Scientist: An arginine juts from a strand beside hydrophobic side chains and proline-bearing loops. That is the site on our target, the flagellar assembly protein FliW from Microcella daejeonensis.

The target sequence is MTMTAPASTAPALPERVALRFTSPLLGLPGATAYDLVVVPDGVGLFSLESGGTRLFLVDPVHYVDDYRPRLTAEQRAAIGIDTDADALLLVVVAPDVDGPTANLLAPIVIAGDGRASQVLLDDQEMPVRAPLRPSVSG

The starting 68-residue minibinder is MTKEERIADVQRRNLKFLNLEADILEDMFNGKDAEESYRAIKKQFWDSMSPEEKEILAAYGLLFGIPQ

Backbone model:
Amino acid sequence: MTMTAPASTAPALPERVALRFTSPLLGLPGATAYDLVVVPDGVGLFSLESGGTRLFLVDPVHYVDDYRPRLTAEQRAAIGIDTDADALLLVVVAPDVDGPTANLLAPIVIAGDGRASQVLLDDQEMPVRAPLRPSVSG
Amino acid sequence: MTKEERIADVQRRNLKFLNLEADILEDMFNGKDAEESYRAIKKQFWDSMSPEEKEILAAYGLLFGIPQ
Repeated sequence: MTMTAPASTAPALPERVALRFTSPLLGLPGATAYDLVVVPDGVGLFSLESGGTRLFLVDPVHYVDDYRPRLTAEQRAAIGIDTDADALLLVVVAPDVDGPTANLLAPIVIAGDGRASQVLLDDQEMPVRAPLRPSVSG
Repeated sequence: MTKEERIADVQRRNLKFLNLEADILEDMFNGKDAEESYRAIKKQFWDSMSPEEKEILAAYGLLFGIPQ
């Protein structure tokens, strides 16, 4: 093994990938350059890191049922992709009293060249704190 | 304080909160019980914010659900 492979459903990414966001993350002014880091031994689990900021992201296919986000042509164009399948789509995770939750309203979409954008799917009635399917009971 | 100073203060406090949330998430993903720790930081940072301060965060799209 020349690298620790992510779970079989994760894209074939290097362990650490430099991302350039088209604009600052929603509510986090300033930084547009982040590292996307594969979390070892995680299933579709990543951290997003810049300076003193660390967020967790997940591939929702492993954690959320029936999540079928659709990008607009404008959202695809912002990161230079032709179809939704050209992007890696990840969701921000936040804790709640009953365990981790995902922001399905504002996923992060990442093109193969490292361009990234957080998009708002406000016309698709997406929850902001969707419970993750437990991989650990709790 | 000015509106700009108030916005910056709220954003700085929220950045601190987000970093504490990341620590909580790491514990959760490692199978540790983090409910009490999360309740404590939520009370300290989120629940103590005024409605106006919470609106500042919502205006920048960072609000992960409306607190009840």

Colleague: All structures and outcomes here are computed, with no experimental check. The binder's first helix crosses that arginine, target R54, and neighbouring F56. Its second helix meets the target's P95–V97 stretch, and its third lies near target G27.

Scientist: Rate the binder edits E21D/E35I as positive, negative or null for affinity.

Colleague: Strongly negative, by prediction. D21 still rests on target P95, but I35 gives up the glutamate's packing on target V97 and only grazes D96. Binder F29 also loses target V93 and L132. Added hydrophobicity buys no new packing here.

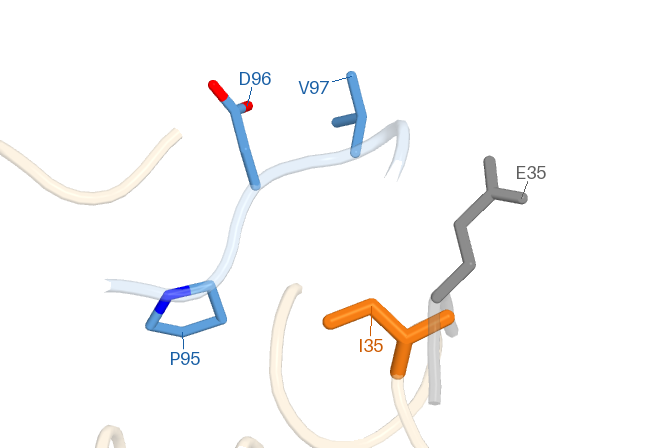
E35I near target P95, D96 and V97, with the old side chain gray, the new one orange and target residues blue. In every panel, a dashed line is a polar contact in that particular model; the text goes by what most predictions agree on, which may be fewer bonds.

Scientist: Would you keep or drop L62R/L63A/F64Y?

Colleague: Either way; predicted binding hardly shifts, so the start remains the incumbent. In helix 3, A63 gains a backbone hydrogen bond to target N103. Y64 trades a backbone bond to target R129 for packing on L28, L55 and V92, while R62 stays peripheral. Gains and losses may cancel.

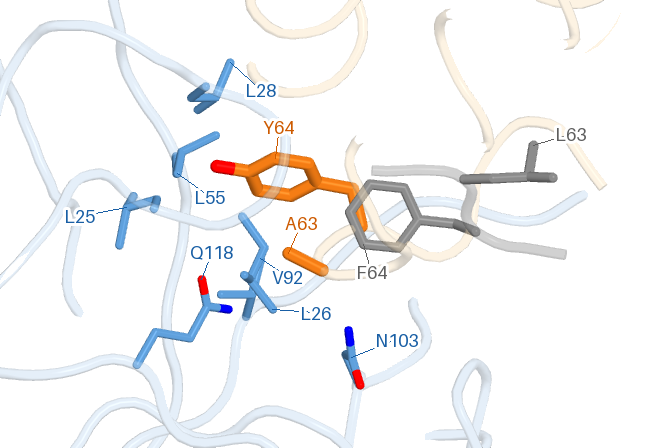
F64Y and L63A near target L28, L55 and N103, with the old binder laid onto the new pose.

Scientist: Identify the impact of E21Q/E26D/L63A on binding strength.

Colleague: Predicted strength increases, making this the incumbent. Q21 keeps target P95, and the shorter D26 keeps the salt bridge to target R54. Where leucine had no steady contact, A63 packs on target L26 and its backbone bonds to N103 and Q118. A small residue may let helix 3 settle closer, though no edit is isolated.

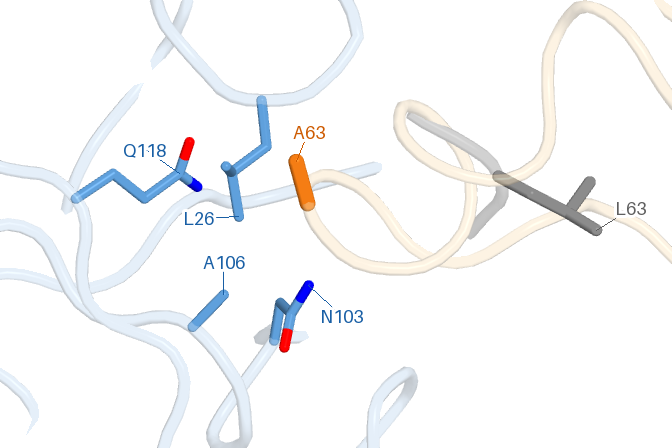
L63A beside target L26, N103 and Q118, with the old binder laid onto the new pose.

Scientist: L18F/N19S/L62I: good idea or bad for binding?

Colleague: Bad idea; predicted binding drops. Binder N19 hydrogen-bonds to the backbone of target G52 and R54, which serine seems too short to reach. F18 holds target L28 but loses the leucine's contact with L55. I62 preserves a backbone bond to target N103.

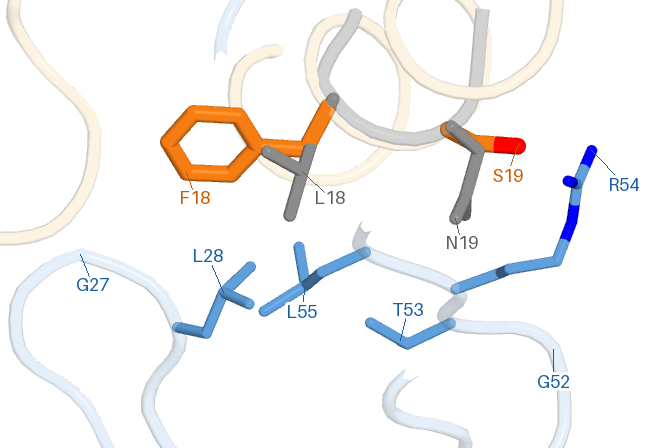
L18F and N19S facing target L28, G52, R54 and L55.

Scientist: Is N19G/A63L an improvement over the incumbent?

Colleague: No, a predicted step backward. Glycine has no side chain to replace N19's hydrogen bonds, and it tends to loosen helices. Restoring leucine at binder position 63 loses target L26, N103 and Q118. Either edit could be responsible.

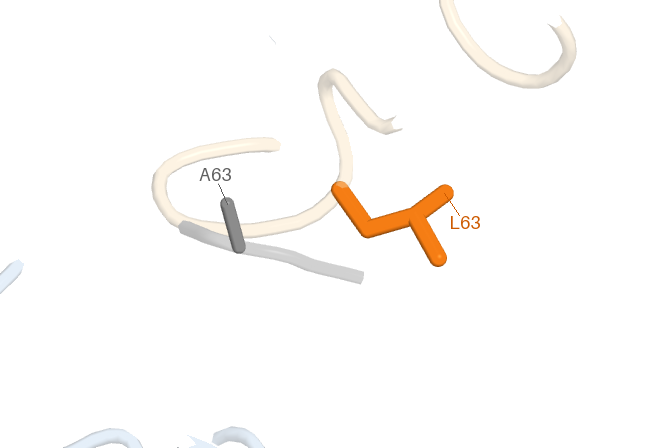
A63L with the old binder laid onto the new pose and no target residue close enough to draw.

Scientist: Is L15E/L62R an upgrade?

Colleague: No, it's predicted to be a downgrade. E15 replaces packing on target T53 with a hydrogen bond, but R62 loses the backbone bond to target N103 and finds no steady partner. That loss may outweigh the new bond.

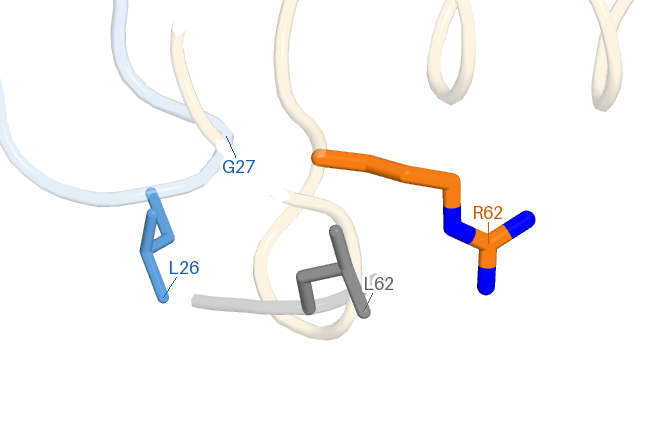
L62R near target L26 and G27, with the old binder laid onto the new pose.

Scientist: How do you rate L25D/Y38F/F64Y for affinity?

Colleague: Very negative in the prediction, with no reliable placement of the binder. Binder L25 had nestled among target F56, V93, A94, P95 and P100, where burying a charge should be costly. That makes aspartate my suspect, although both aromatic edits also alter residues that touched the target.

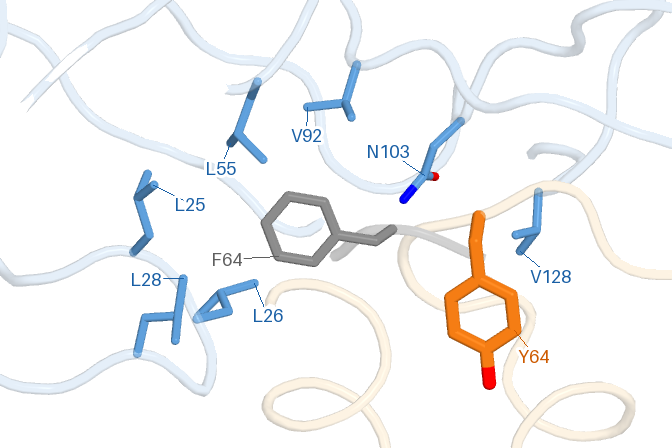
F64Y with target L26, L28, L55 and V92.

Scientist: Keep or drop Q11M/A59R/P67N?

Colleague: Drop it; predicted binding suffers. R59 forms a salt bridge with target D122, but the binder shifts and its A63 loses target L26 and N103. M11 moves from target P29 to G27, and loop position 67 still has no steady contact. The bridge apparently cannot repay the displacement.

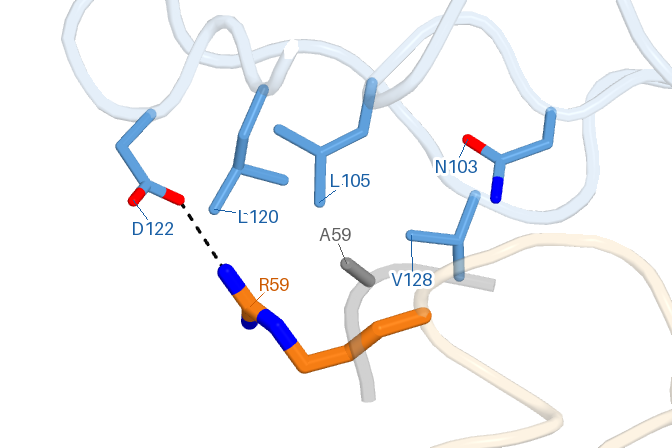
A59R near target L105, L120 and D122, with the old binder laid onto the new pose.

Scientist: What does L25F/F29W do to binding strength?

Colleague: It decreases in the model. F25 reaches target L45 but loses P95. W29 keeps target L45 and picks up target Y63, while surrendering F56, V93, P100 and L132. Together, the larger rings probably overfill this hydrophobic patch.

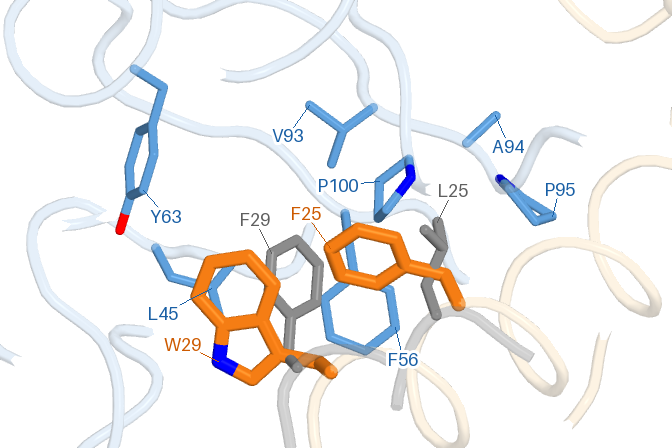
L25F and F29W among target L45, F56, Y63, P95 and P100.

Scientist: Good idea or bad: N14L/E35K/L62R?

Colleague: Good idea; predicted affinity rises, and this becomes the incumbent. L14 packs on target G27, where asparagine had no steady contact, and K35 retains target V97. R62 keeps the backbone bond to target N103, lies against L105 and forms a salt bridge with D122. Arginine made none of these contacts in earlier designs, so its fit seems to depend on the accompanying edits.

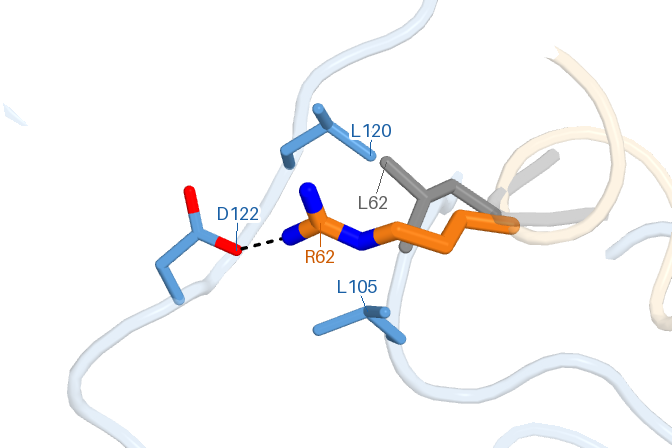
L62R beside target L105, L120 and D122.

Scientist: Does A22Y/L25E/Y38L improve on the incumbent?

Colleague: No, it's a large predicted step backward, and the model cannot place the binder with confidence. Glutamate again brings charge to L25's hydrophobic seat. Tyrosine may also crowd target R54 and F56, where alanine fitted, and leucine cannot supply Y38's hydrogen bonds to target P95 and R129.

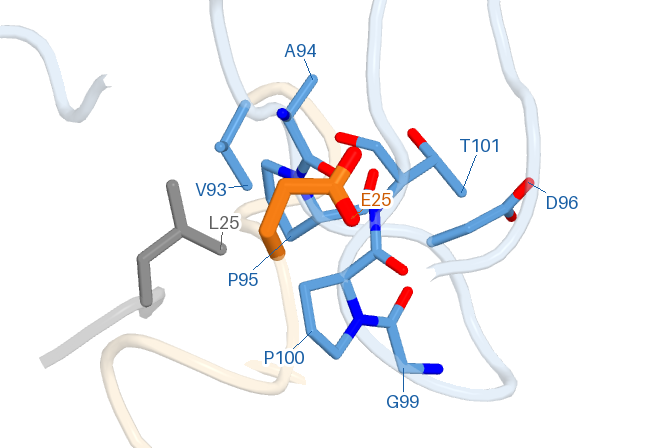
L25E near target V93, P95 and P100, with the variant laid onto the earlier design's pose.

Scientist: Would Q11N/N19D/P67W be an upgrade?

Colleague: No, a steep predicted downgrade, with no trustworthy pose. Binder Q11 had touched target G27 and P29, while P67 only brushed target R129. Aspartate resembles N19 in shape but cannot donate a side-chain hydrogen bond to the target backbone. That is a plausible cause, though unproven.

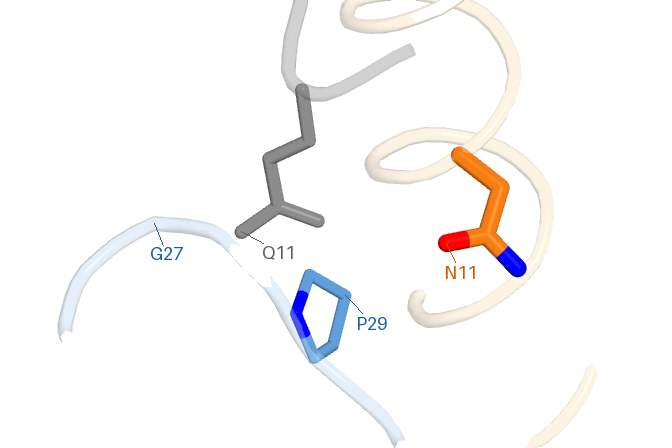
Q11N near target G27 and P29, with the variant laid onto the earlier design's pose.

Scientist: Rate L25I/D26N/F64L: positive, negative or null?

Colleague: Heavily negative for predicted affinity. I25 keeps the leucine's partners, but neutral N26 loses the salt bridge to target R54. L64 holds target L26 while losing L28, and binder F29 leaves target F56. The missing charge and ring may both matter.

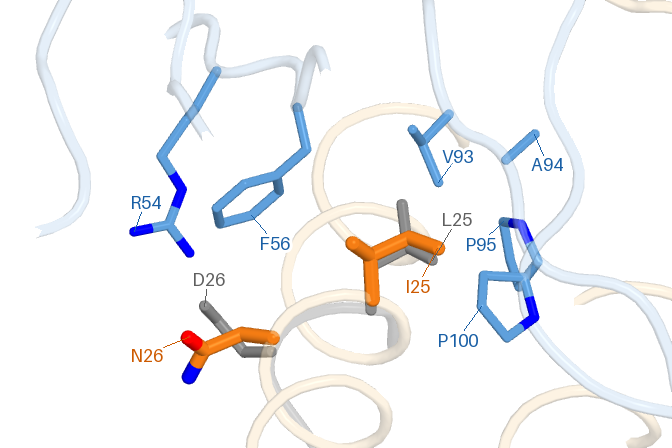
L25I and D26N against target R54, F56 and P95.

Scientist: Would you keep L15E/F64Y?

Colleague: Keep it; predicted binding improves, so it is the new incumbent. E15 hydrogen-bonds to target T53 while packing on L28 and G52. Y64 preserves the ring's packing on target L26 and L28 and adds a hydrogen bond to that L26 backbone. Both edits appeared in unsuccessful designs, so context probably counts; here they add polar bonds while keeping hydrophobic contact.

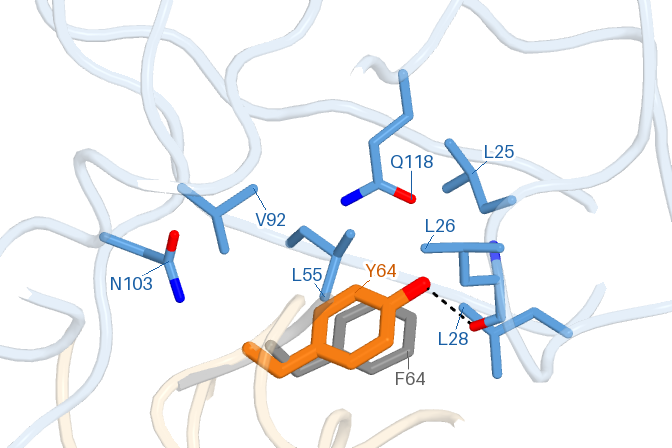
F64Y beside target L26, L28 and L55.

Scientist: Identify the impact of K35E/A63F/Y64F.

Colleague: Computed binding strength decreases. E35 scarcely reaches target V97, and F64 lacks the hydroxyl that bonded to target L26. F63 actually adds packing on target L120 and backbone bonds to N103 and Q118, so a large residue can fit there, but the combination still loses.

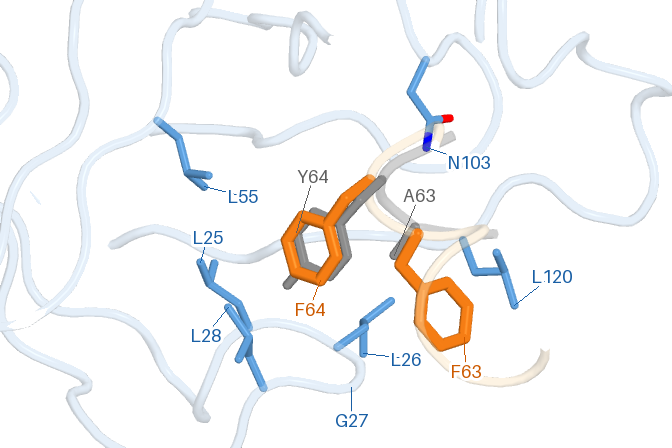
Y64F and A63F near target L26, L28, N103 and L120.

Scientist: And L25V/Y60H/G65L, good idea or bad?

Colleague: Bad idea; predicted binding drops sharply. The shorter V25 misses target P100, H60 only skims target L26 and G27, and L65 loses the glycine's backbone bond to target R129. Binder D26 also loses its bridge to target R54. The damage is too widespread to assign.

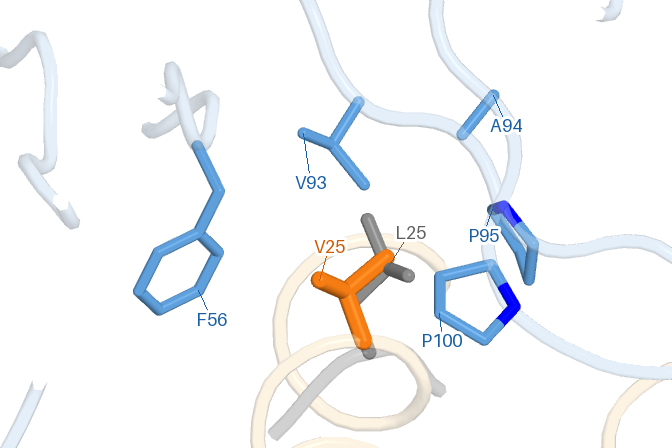
L25V facing target F56, V93, P95 and P100.

Scientist: Is N19T/I24M/Y64G an improvement?

Colleague: No, it's predicted to be far worse, and no dependable pose emerges. Threonine probably cannot reproduce N19's bonds, while glycine removes Y64's ring and hydroxyl. What methionine does to binder I24's contact with target P95 is unknown.

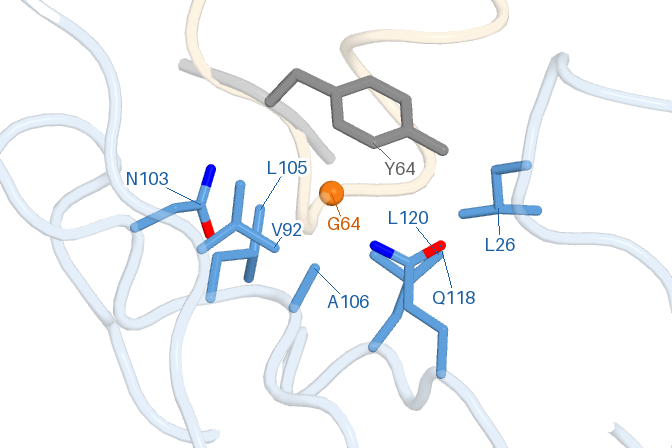
Y64G near target L26, V92 and N103, with the variant laid onto the earlier design's pose.

Scientist: Which design comes out best overall?

Colleague: The one carrying N14L/L15E/E21Q/E26D/E35K/L62R/L63A/F64Y. It is predicted to bind far better than the start, with a confidently modelled interface.

Its sequence is MTKEERIADVQRRLEKFLNLQADILDDMFNGKDAKESYRAIKKQFWDSMSPEEKEILAAYGRAYGIPQ

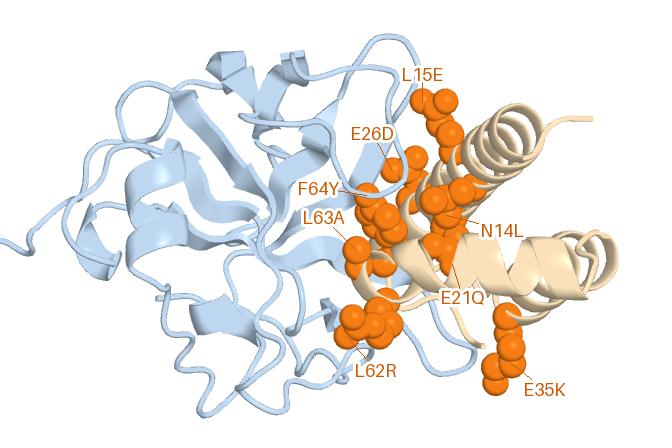
The final complex, with the target pale blue, the binder pale orange and side chains that differ from the start as orange spheres.

Scientist: So what does this target want from a binder?

Colleague: The predictions favor a snug hydrophobic centre ringed by polar bonds, though the edits came in groups and individual credit is uncertain. In helix 1, binder L25 and F29 cover the patch around target F56 and P100. Binder N19 bonds to the backbone of target G52 and R54, and acidic D23 and D26 pair with that arginine. Binder L14, E15 and L18 gather around target L28, with the glutamate also bonding to target T53.

In helix 2, binder K35 and Y38 hold the target's P95–V97 stretch. In helix 3, the favored set is R62 reaching target D122, alanine at 63, and a tyrosine at 64 that both packs on target L26 and bonds to its backbone.

The predictions argue against charge or a change of shape at binder position 25, replacing N19, neutralizing position 26 and removing the ring at 64. Every design containing such an edit fares worse. They also discourage gaining a salt bridge at the price of shifting the binder off its other contacts.